Target, lipoprotein LppV: MTTTRALAALLATAALVIAGCNGGGGADGASGAGQDKPESPITNEDVPAMDIADLPDIEATRAQMIDLIERVRGEVSRLVPASAPWEWRREESRAGCERNGRQGVALYFAKLTSPHSFTDQEWNLALPAVQRLAAEAGLTSDTAMQNSAGAHDVRFTSDDGRELMFGSIEASLITGTIACRLSPGDKTP

Starting binder, a nanobody (numbered sequentially, not by an antibody scheme): QVQLQESGGGLVQPGGSLRLSCAASGFFFWLYDMRWYRQAPGEEREFVAFIDENGIITNYADSVKGRFTISRDNGKNTLYLQMNSLKPEDTAVYFCVAQDDSGTLSWGQGTQVTVSS

Nothing here is measured: all structures and effects on binding are a model's predictions.

## Mutant 1: Asp101Glu

The Asp101Glu variant's predicted grip on the target is about the same as before. In the binder's CDR3, Asp101 forms salt bridges with target Arg89 and Arg90. The longer glutamate, in a shifted pose, keeps the bridge to Arg89 but instead rests against Arg90 and hydrogen-bonds to its backbone. This looks like an even trade, and the starting design remains the baseline.

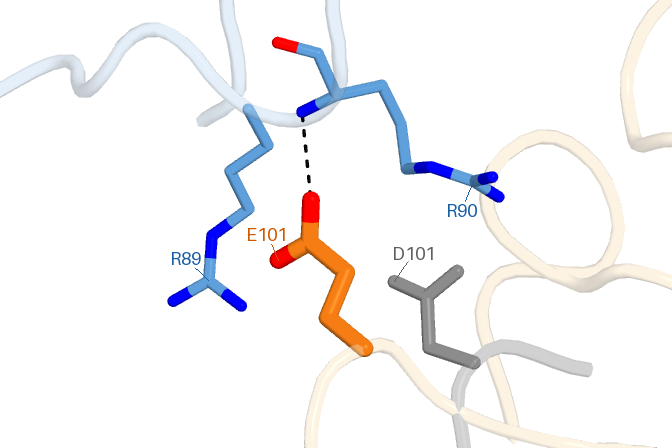
Asp101Glu beside target Arg89 and Arg90, with the old side chain gray, the new one orange and target residues blue. Each close-up shows one of several predicted models, with close polar atoms joined by dashes; the text goes by what most predictions agree on, which may be fewer bonds.

## Mutant 2: Phe28Trp + Leu31Ile + Asp101Asn

Introducing Phe28Trp + Leu31Ile + Asp101Asn is predicted to lower binding sharply. In the baseline's CDR1, Phe28 lies against target Gly167, Ser168, Ile169, Ser172 and Leu173, while Leu31 touches target Lys111 and Thr113. The mutant enlarges the ring, moves a branch toward the backbone and removes the charge that pairs with target Arg89 and Arg90. It cannot be placed reliably on the target, so there are no new contacts to read, and no single change can be blamed. All three are dropped.

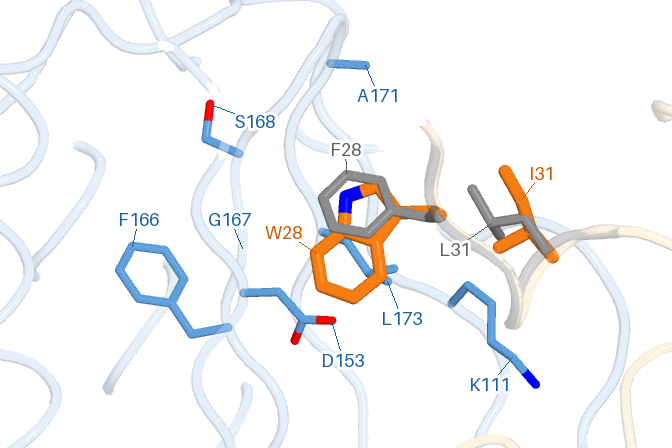
Phe28Trp and Leu31Ile laid onto the baseline pose, near target Lys111, Gly167, Ser168 and Leu173.

## Mutant 3: Glu53Asp

log: mut=Glu53Asp vs ref=baseline -> predicted better. At this CDR2 position, either acid lies against target Arg90 and forms salt bridges with it and Lys111. The unchanged contacts do not explain the gain, though the pose shifts and the shorter side chain may fit more comfortably. Asp53 enters the baseline.

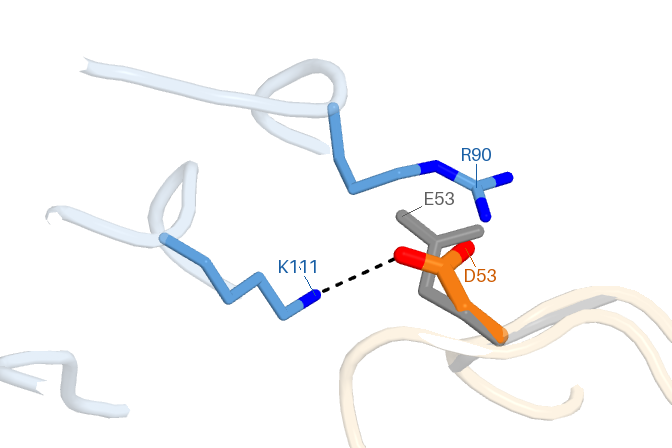
Glu53Asp with target Arg90 and Lys111, the old binder laid onto the new pose.

## Mutant 4: Tyr32Arg

The Tyr32Arg variant's modelled grip is tighter than before. Tyr32, in CDR1, has no consistent partner, whereas arginine just grazes target Glu170, an opposite charge. As the pose adjusts, the backbones of binder Gly26 and Phe27 gain hydrogen bonds to target Gln146, and binder Trp30 trades target Arg155 for Met145. The benefit may owe as much to this reseating as to the faint direct contact. Arg32 is carried forward.

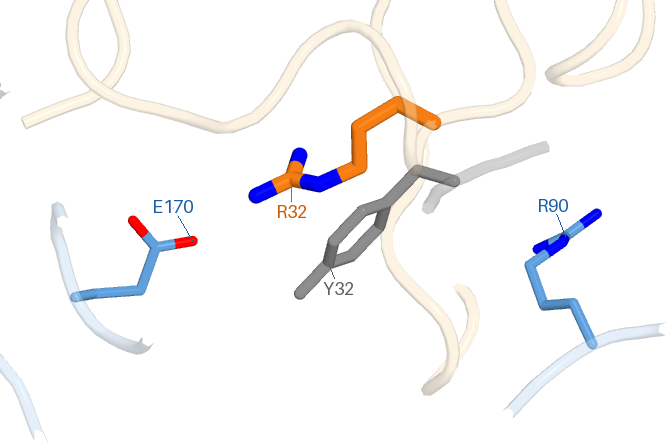
Tyr32Arg with target Arg90 and Glu170.

## Mutant 5: Leu31Thr

Introducing Leu31Thr is expected to lower binding. In the baseline, this CDR1 leucine sits against target Lys111 and Leu173. The smaller, more polar threonine makes only a backbone hydrogen bond to target Arg90, and binder Phe28 loses target Met165 and Ser172. New hydrogen bonds to target Asp153 and Ser40 form elsewhere, but apparently cannot repay the lost packing. Leu31 stays.

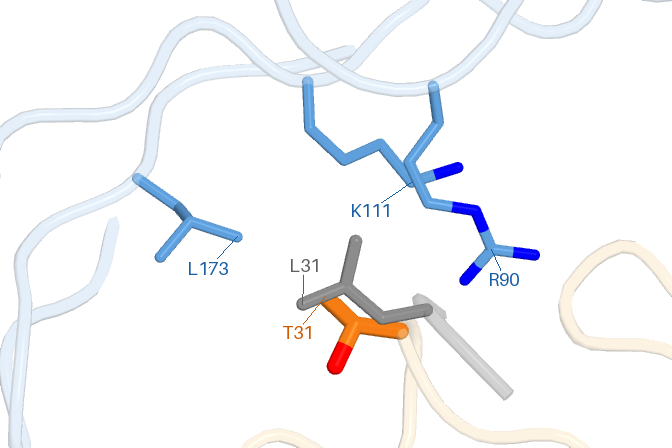
Leu31Thr with target Arg90, Lys111 and Leu173.

## Mutant 6: Phe28Tyr

log: mut=Phe28Tyr vs ref=baseline -> predicted far worse. Binder Phe28 covers target Met165 and most of the stretch from Gly167 to Leu173. Tyrosine reaches only Glu170, Ala171 and Leu173 there, and the displaced CDR1 loses its hydrogen bonds to target Gln146 and its contact with Met145. The added hydroxyl probably fits poorly in this largely nonpolar patch. The change is discarded.

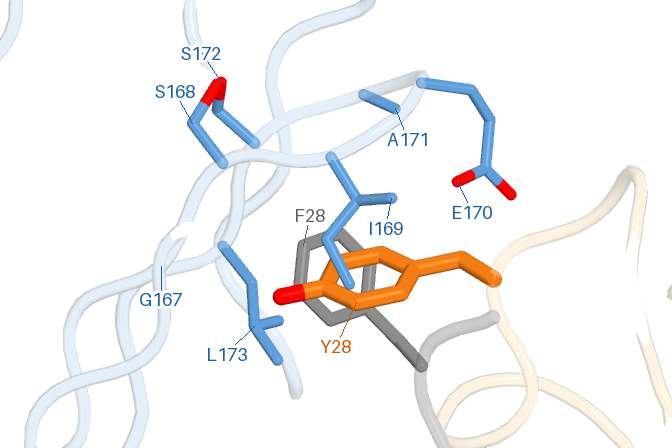
Phe28Tyr beside the target segment from Gly167 to Leu173.

## Mutant 7: Ile56Phe

The Ile56Phe variant's predicted grip is much looser than before. Ile56, in CDR2, rests on the target's strand residues Ser93, Ala95 and Tyr108. Phenylalanine keeps these and adds Arg94, but the binder moves: Trp30 leaves target Met145, and framework Asp73 and Gly75 lose hydrogen bonds to target Ser40 and Arg155, respectively. The bulky ring seems to be accommodated at the expense of distant contacts. The baseline is unchanged.

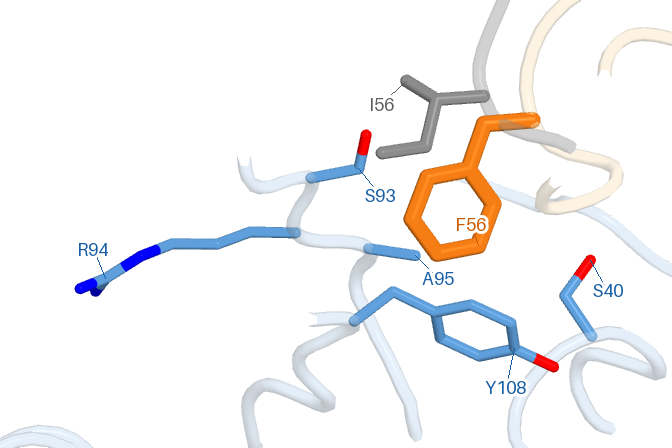
Ile56Phe with target Ser93, Arg94, Ala95 and Tyr108.

## Mutant 8: Asp33Trp

Introducing Asp33Trp lowers computed binding. Asp33, in CDR1, forms a salt bridge with target Arg90, which the large, neutral tryptophan only brushes. The pose shifts, and binder Asp53 also stops packing against that arginine. A weaker hold on Arg90 is the likely cost, and the change is not kept.

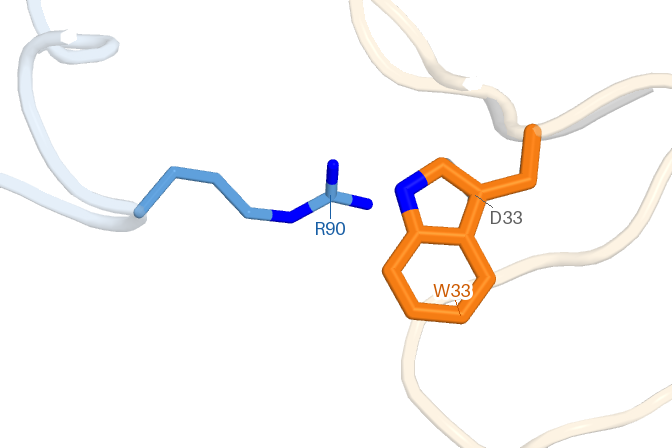
Asp33Trp with target Arg90.

## Mutant 9: Trp30Tyr

log: mut=Trp30Tyr vs ref=baseline -> predicted worse. Trp30, in CDR1, spreads over the target's strands at Met145, Glu163, Met165 and Thr175. Tyrosine gives up Glu163 while adding target Leu173 and a hydrogen bond to target Asp153. Meanwhile, binder Phe28 slips off target Met165 and Ser172, and binder Asp73 loses its bond to target Ser40. The broader indole may better support the surrounding interface, and Trp30 is retained.

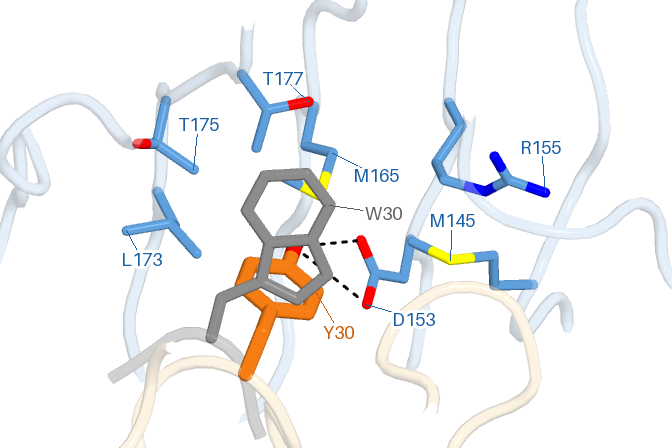
Trp30Tyr with target Met145, Asp153, Met165, Leu173 and Thr175.

## Mutant 10: Asp33His

The Asp33His variant's grip is predicted to be looser than the baseline's. Histidine replaces the salt bridge to target Arg90 with no lasting contact. Binder Asp53 again loses its packing on Arg90, and binder Gly75 loses its backbone bond to target Arg155. Two differently sized replacements now fall short, suggesting that the negative charge matters in this baseline. Asp33 stays.

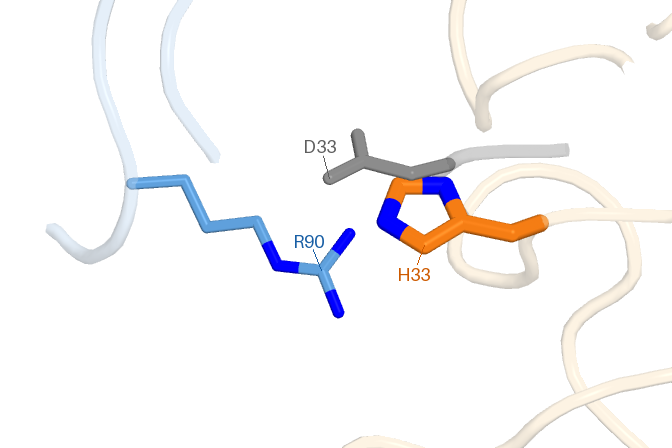
Asp33His with target Arg90.

## Mutant 11: Gly26Leu

Introducing Gly26Leu is predicted to lower binding. The backbone of CDR1 Gly26 hydrogen-bonds to target Gln146, while leucine merely skims target Gln146, Ile169 and Glu170. Binder Phe27 loses its own bond to Gln146, and binder Phe28 and Trp30 part from target Met165 and Met145, respectively. Glycine probably permits a loop shape or close approach that leucine hinders. The change is dropped.

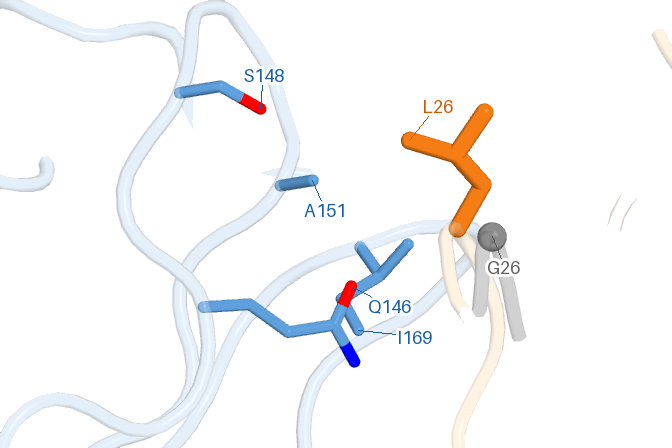
Gly26Leu with target Gln146, Ser148, Ala151 and Ile169.

## Mutant 12: Phe28Ile

log: mut=Phe28Ile vs ref=baseline -> predicted better. Isoleucine covers less of the target than the ring, retaining Ile169, Ser172 and Leu173, but its backbone gains a hydrogen bond to target Glu170. In the shifted pose, binder Trp30 adds a backbone bond to target Lys111, while binder Asp73 loses its bond to target Ser40. A compact hydrophobic side chain may let the CDR1 backbone settle more favorably. Ile28 joins the baseline.

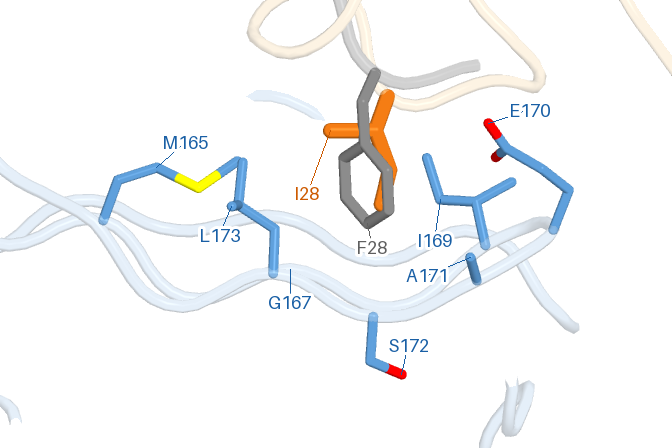
Phe28Ile with target Met165, Ile169, Glu170, Ser172 and Leu173.

## Mutant 13: Asp53Tyr + Ile56Leu + Thr104Ser

The Asp53Tyr + Ile56Leu + Thr104Ser variant's modelled grip is tighter than before. Tyr53 lies against target Arg90 and Lys111 without the former salt bridges, and an aromatic face can suit such long, positive side chains. Leu56 touches target Tyr108 as isoleucine does, and CDR3 position 104 has no stable contact either way.

Elsewhere, binder Ile28 gains target Ala171, framework Lys76 reaches target Lys37, and framework Asp73 recovers its bond to target Ser40. Binder Trp30 loses its bond to target Lys111, and binder Asp33 its bridge to target Arg90, so that bridge appears dispensable in this setting. The gain cannot be assigned to any one change, and all three are carried forward.

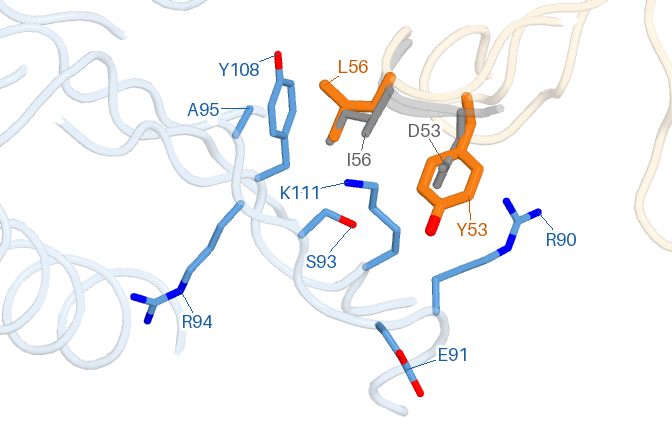
Asp53Tyr and Ile56Leu with target Arg90, Ser93, Tyr108 and Lys111.

## Mutant 14: Asn54Leu

Introducing Asn54Leu is expected to lower binding. Asn54, in CDR2, rests against target Tyr108 and hydrogen-bonds to target Lys111. Leucine is similar in size and keeps the first contact, but lacks the polar amide and loses the bond, which plausibly explains the decline. Binder Leu31 and Asn77 also separate from target Thr113 and Met145, respectively. Asn54 remains.

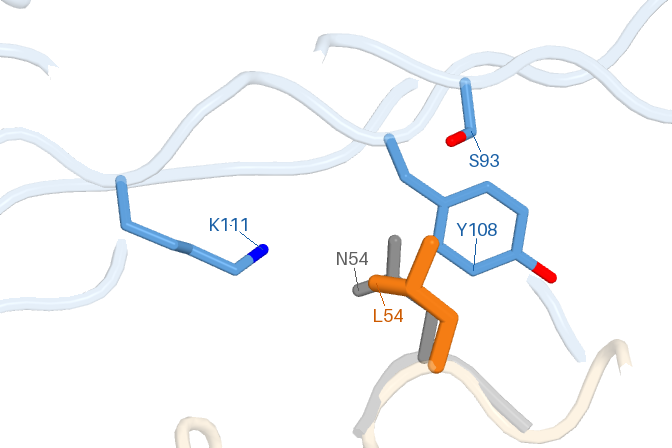
Asn54Leu with target Ser93, Tyr108 and Lys111.

## Mutant 15: Ile28Phe

log: mut=Ile28Phe vs ref=baseline -> predicted far worse. Restoring the original ring adds contact with target Gly167 and Ser168 but forfeits Ser172 and the backbone bond to Glu170. The pose moves, taking binder Trp30 from target Met145 and Glu163 toward Asp153 and Leu173, and binder Leu31 off target Thr113. The ring appears to disturb its CDR1 neighbors. Ile28 stays.

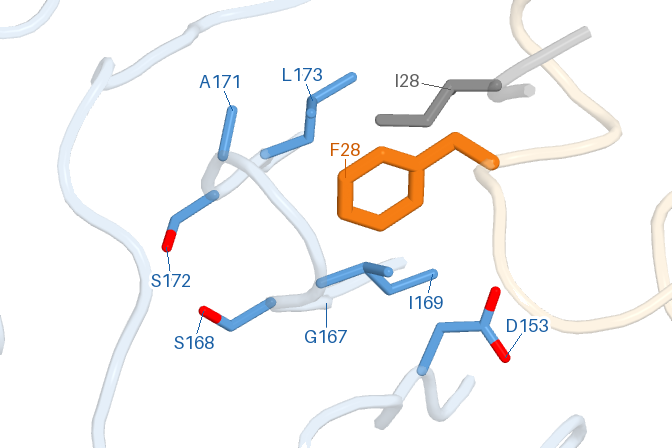
Ile28Phe with target Gly167, Ser168, Ile169, Ser172 and Leu173.

## Mutant 16: Leu56Asn

The Leu56Asn variant's predicted grip is much looser than before. Asparagine keeps leucine's contact with target Tyr108 and adds a hydrogen bond to target Ser93. The shifted pose also brings polar links from binder Asp33, Tyr53 and Asn54 to target Arg90, Glu91 and Ser93, respectively. These contacts do not explain the drop, though stripping water from an amide may cost more than the new bonds return. Leu56 is retained.

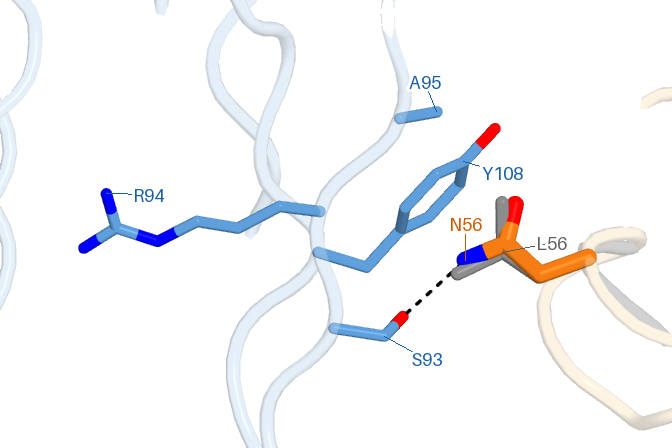
Leu56Asn with target Ser93, Arg94, Ala95 and Tyr108, the old binder laid onto the new pose.

## Mutant 17: Ile28Tyr

Introducing Ile28Tyr is predicted to lower binding steeply. Tyrosine hydrogen-bonds to the target backbone at Gly167, Ser168, Ile169 and Ala171, yet loses isoleucine's backbone bond to target Glu170. Binder Trp30, Leu31 and Asn77 lose target Glu163, Thr113 and Met145, respectively. As with phenylalanine, a ring here seems to gain local contact at a cost to the wider interface. The change is discarded.

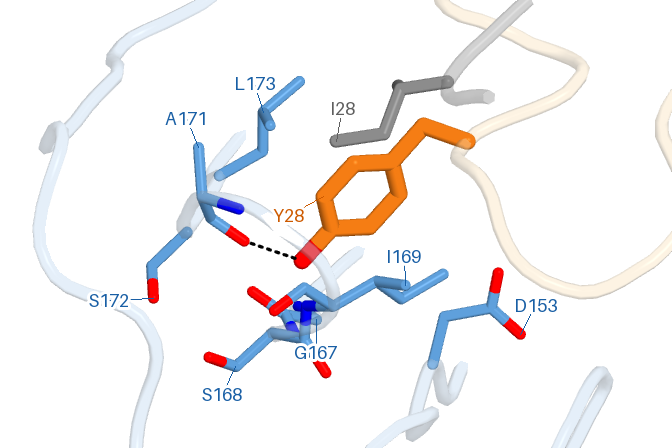
Ile28Tyr with target Gly167, Ser168, Ile169, Ala171 and Leu173.

## Final design

The best design is mutant 13, predicted to bind far better than the start, with a confidently modelled interface. Relative to the starting sequence, it carries Phe28Ile + Tyr32Arg + Glu53Tyr + Ile56Leu + Thr104Ser.

Final sequence: QVQLQESGGGLVQPGGSLRLSCAASGFIFWLRDMRWYRQAPGEEREFVAFIDYNGLITNYADSVKGRFTISRDNGKNTLYLQMNSLKPEDTAVYFCVAQDDSGSLSWGQGTQVTVSS

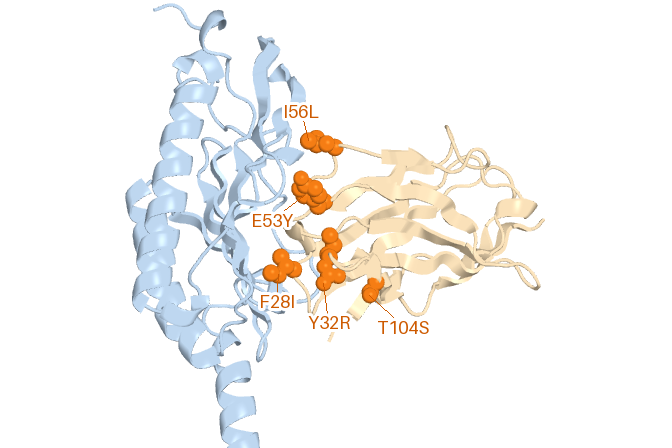
The whole final complex, with the target pale blue, the binder pale orange and side chains that differ from the start as orange spheres.

## What LppV wants from a binder

The predictions favor a closely seated CDR1. They prefer compact, hydrophobic isoleucine at 28 against target Ile169, Ala171, Ser172 and Leu173, broad tryptophan at 30 over target Met145 and Met165, and leucine at 31 against target Lys111, Thr113 and Leu173. Glycine at 26 preserves the backbone bonds to target Gln146, and arginine at 32 ends up in a salt bridge with target Glu170.

In CDR2, they favor hydrogen-bonding asparagine at 54 for target Lys111 and a medium aliphatic side chain at 56 for target Tyr108. Position 53 faces target Arg90 and Lys111: aspartate improves on glutamate, and tyrosine serves in the best design, though it is never tested alone. Aspartate at 33 is preferred to tryptophan or histidine, although the final salt bridge to target Arg90 comes from binder Asp101. Framework Asp73 and Gly75 through Asn77 also contact the target, but their preferences are untested.

The predictions argue against aromatic rings at 28, phenylalanine or asparagine at 56, leucine at 26 or 54, and smaller, more polar replacements at 30 or 31. Extra local contacts are a poor guide, since several mutants gain hydrogen bonds and still lose predicted binding, often while packing elsewhere gives way.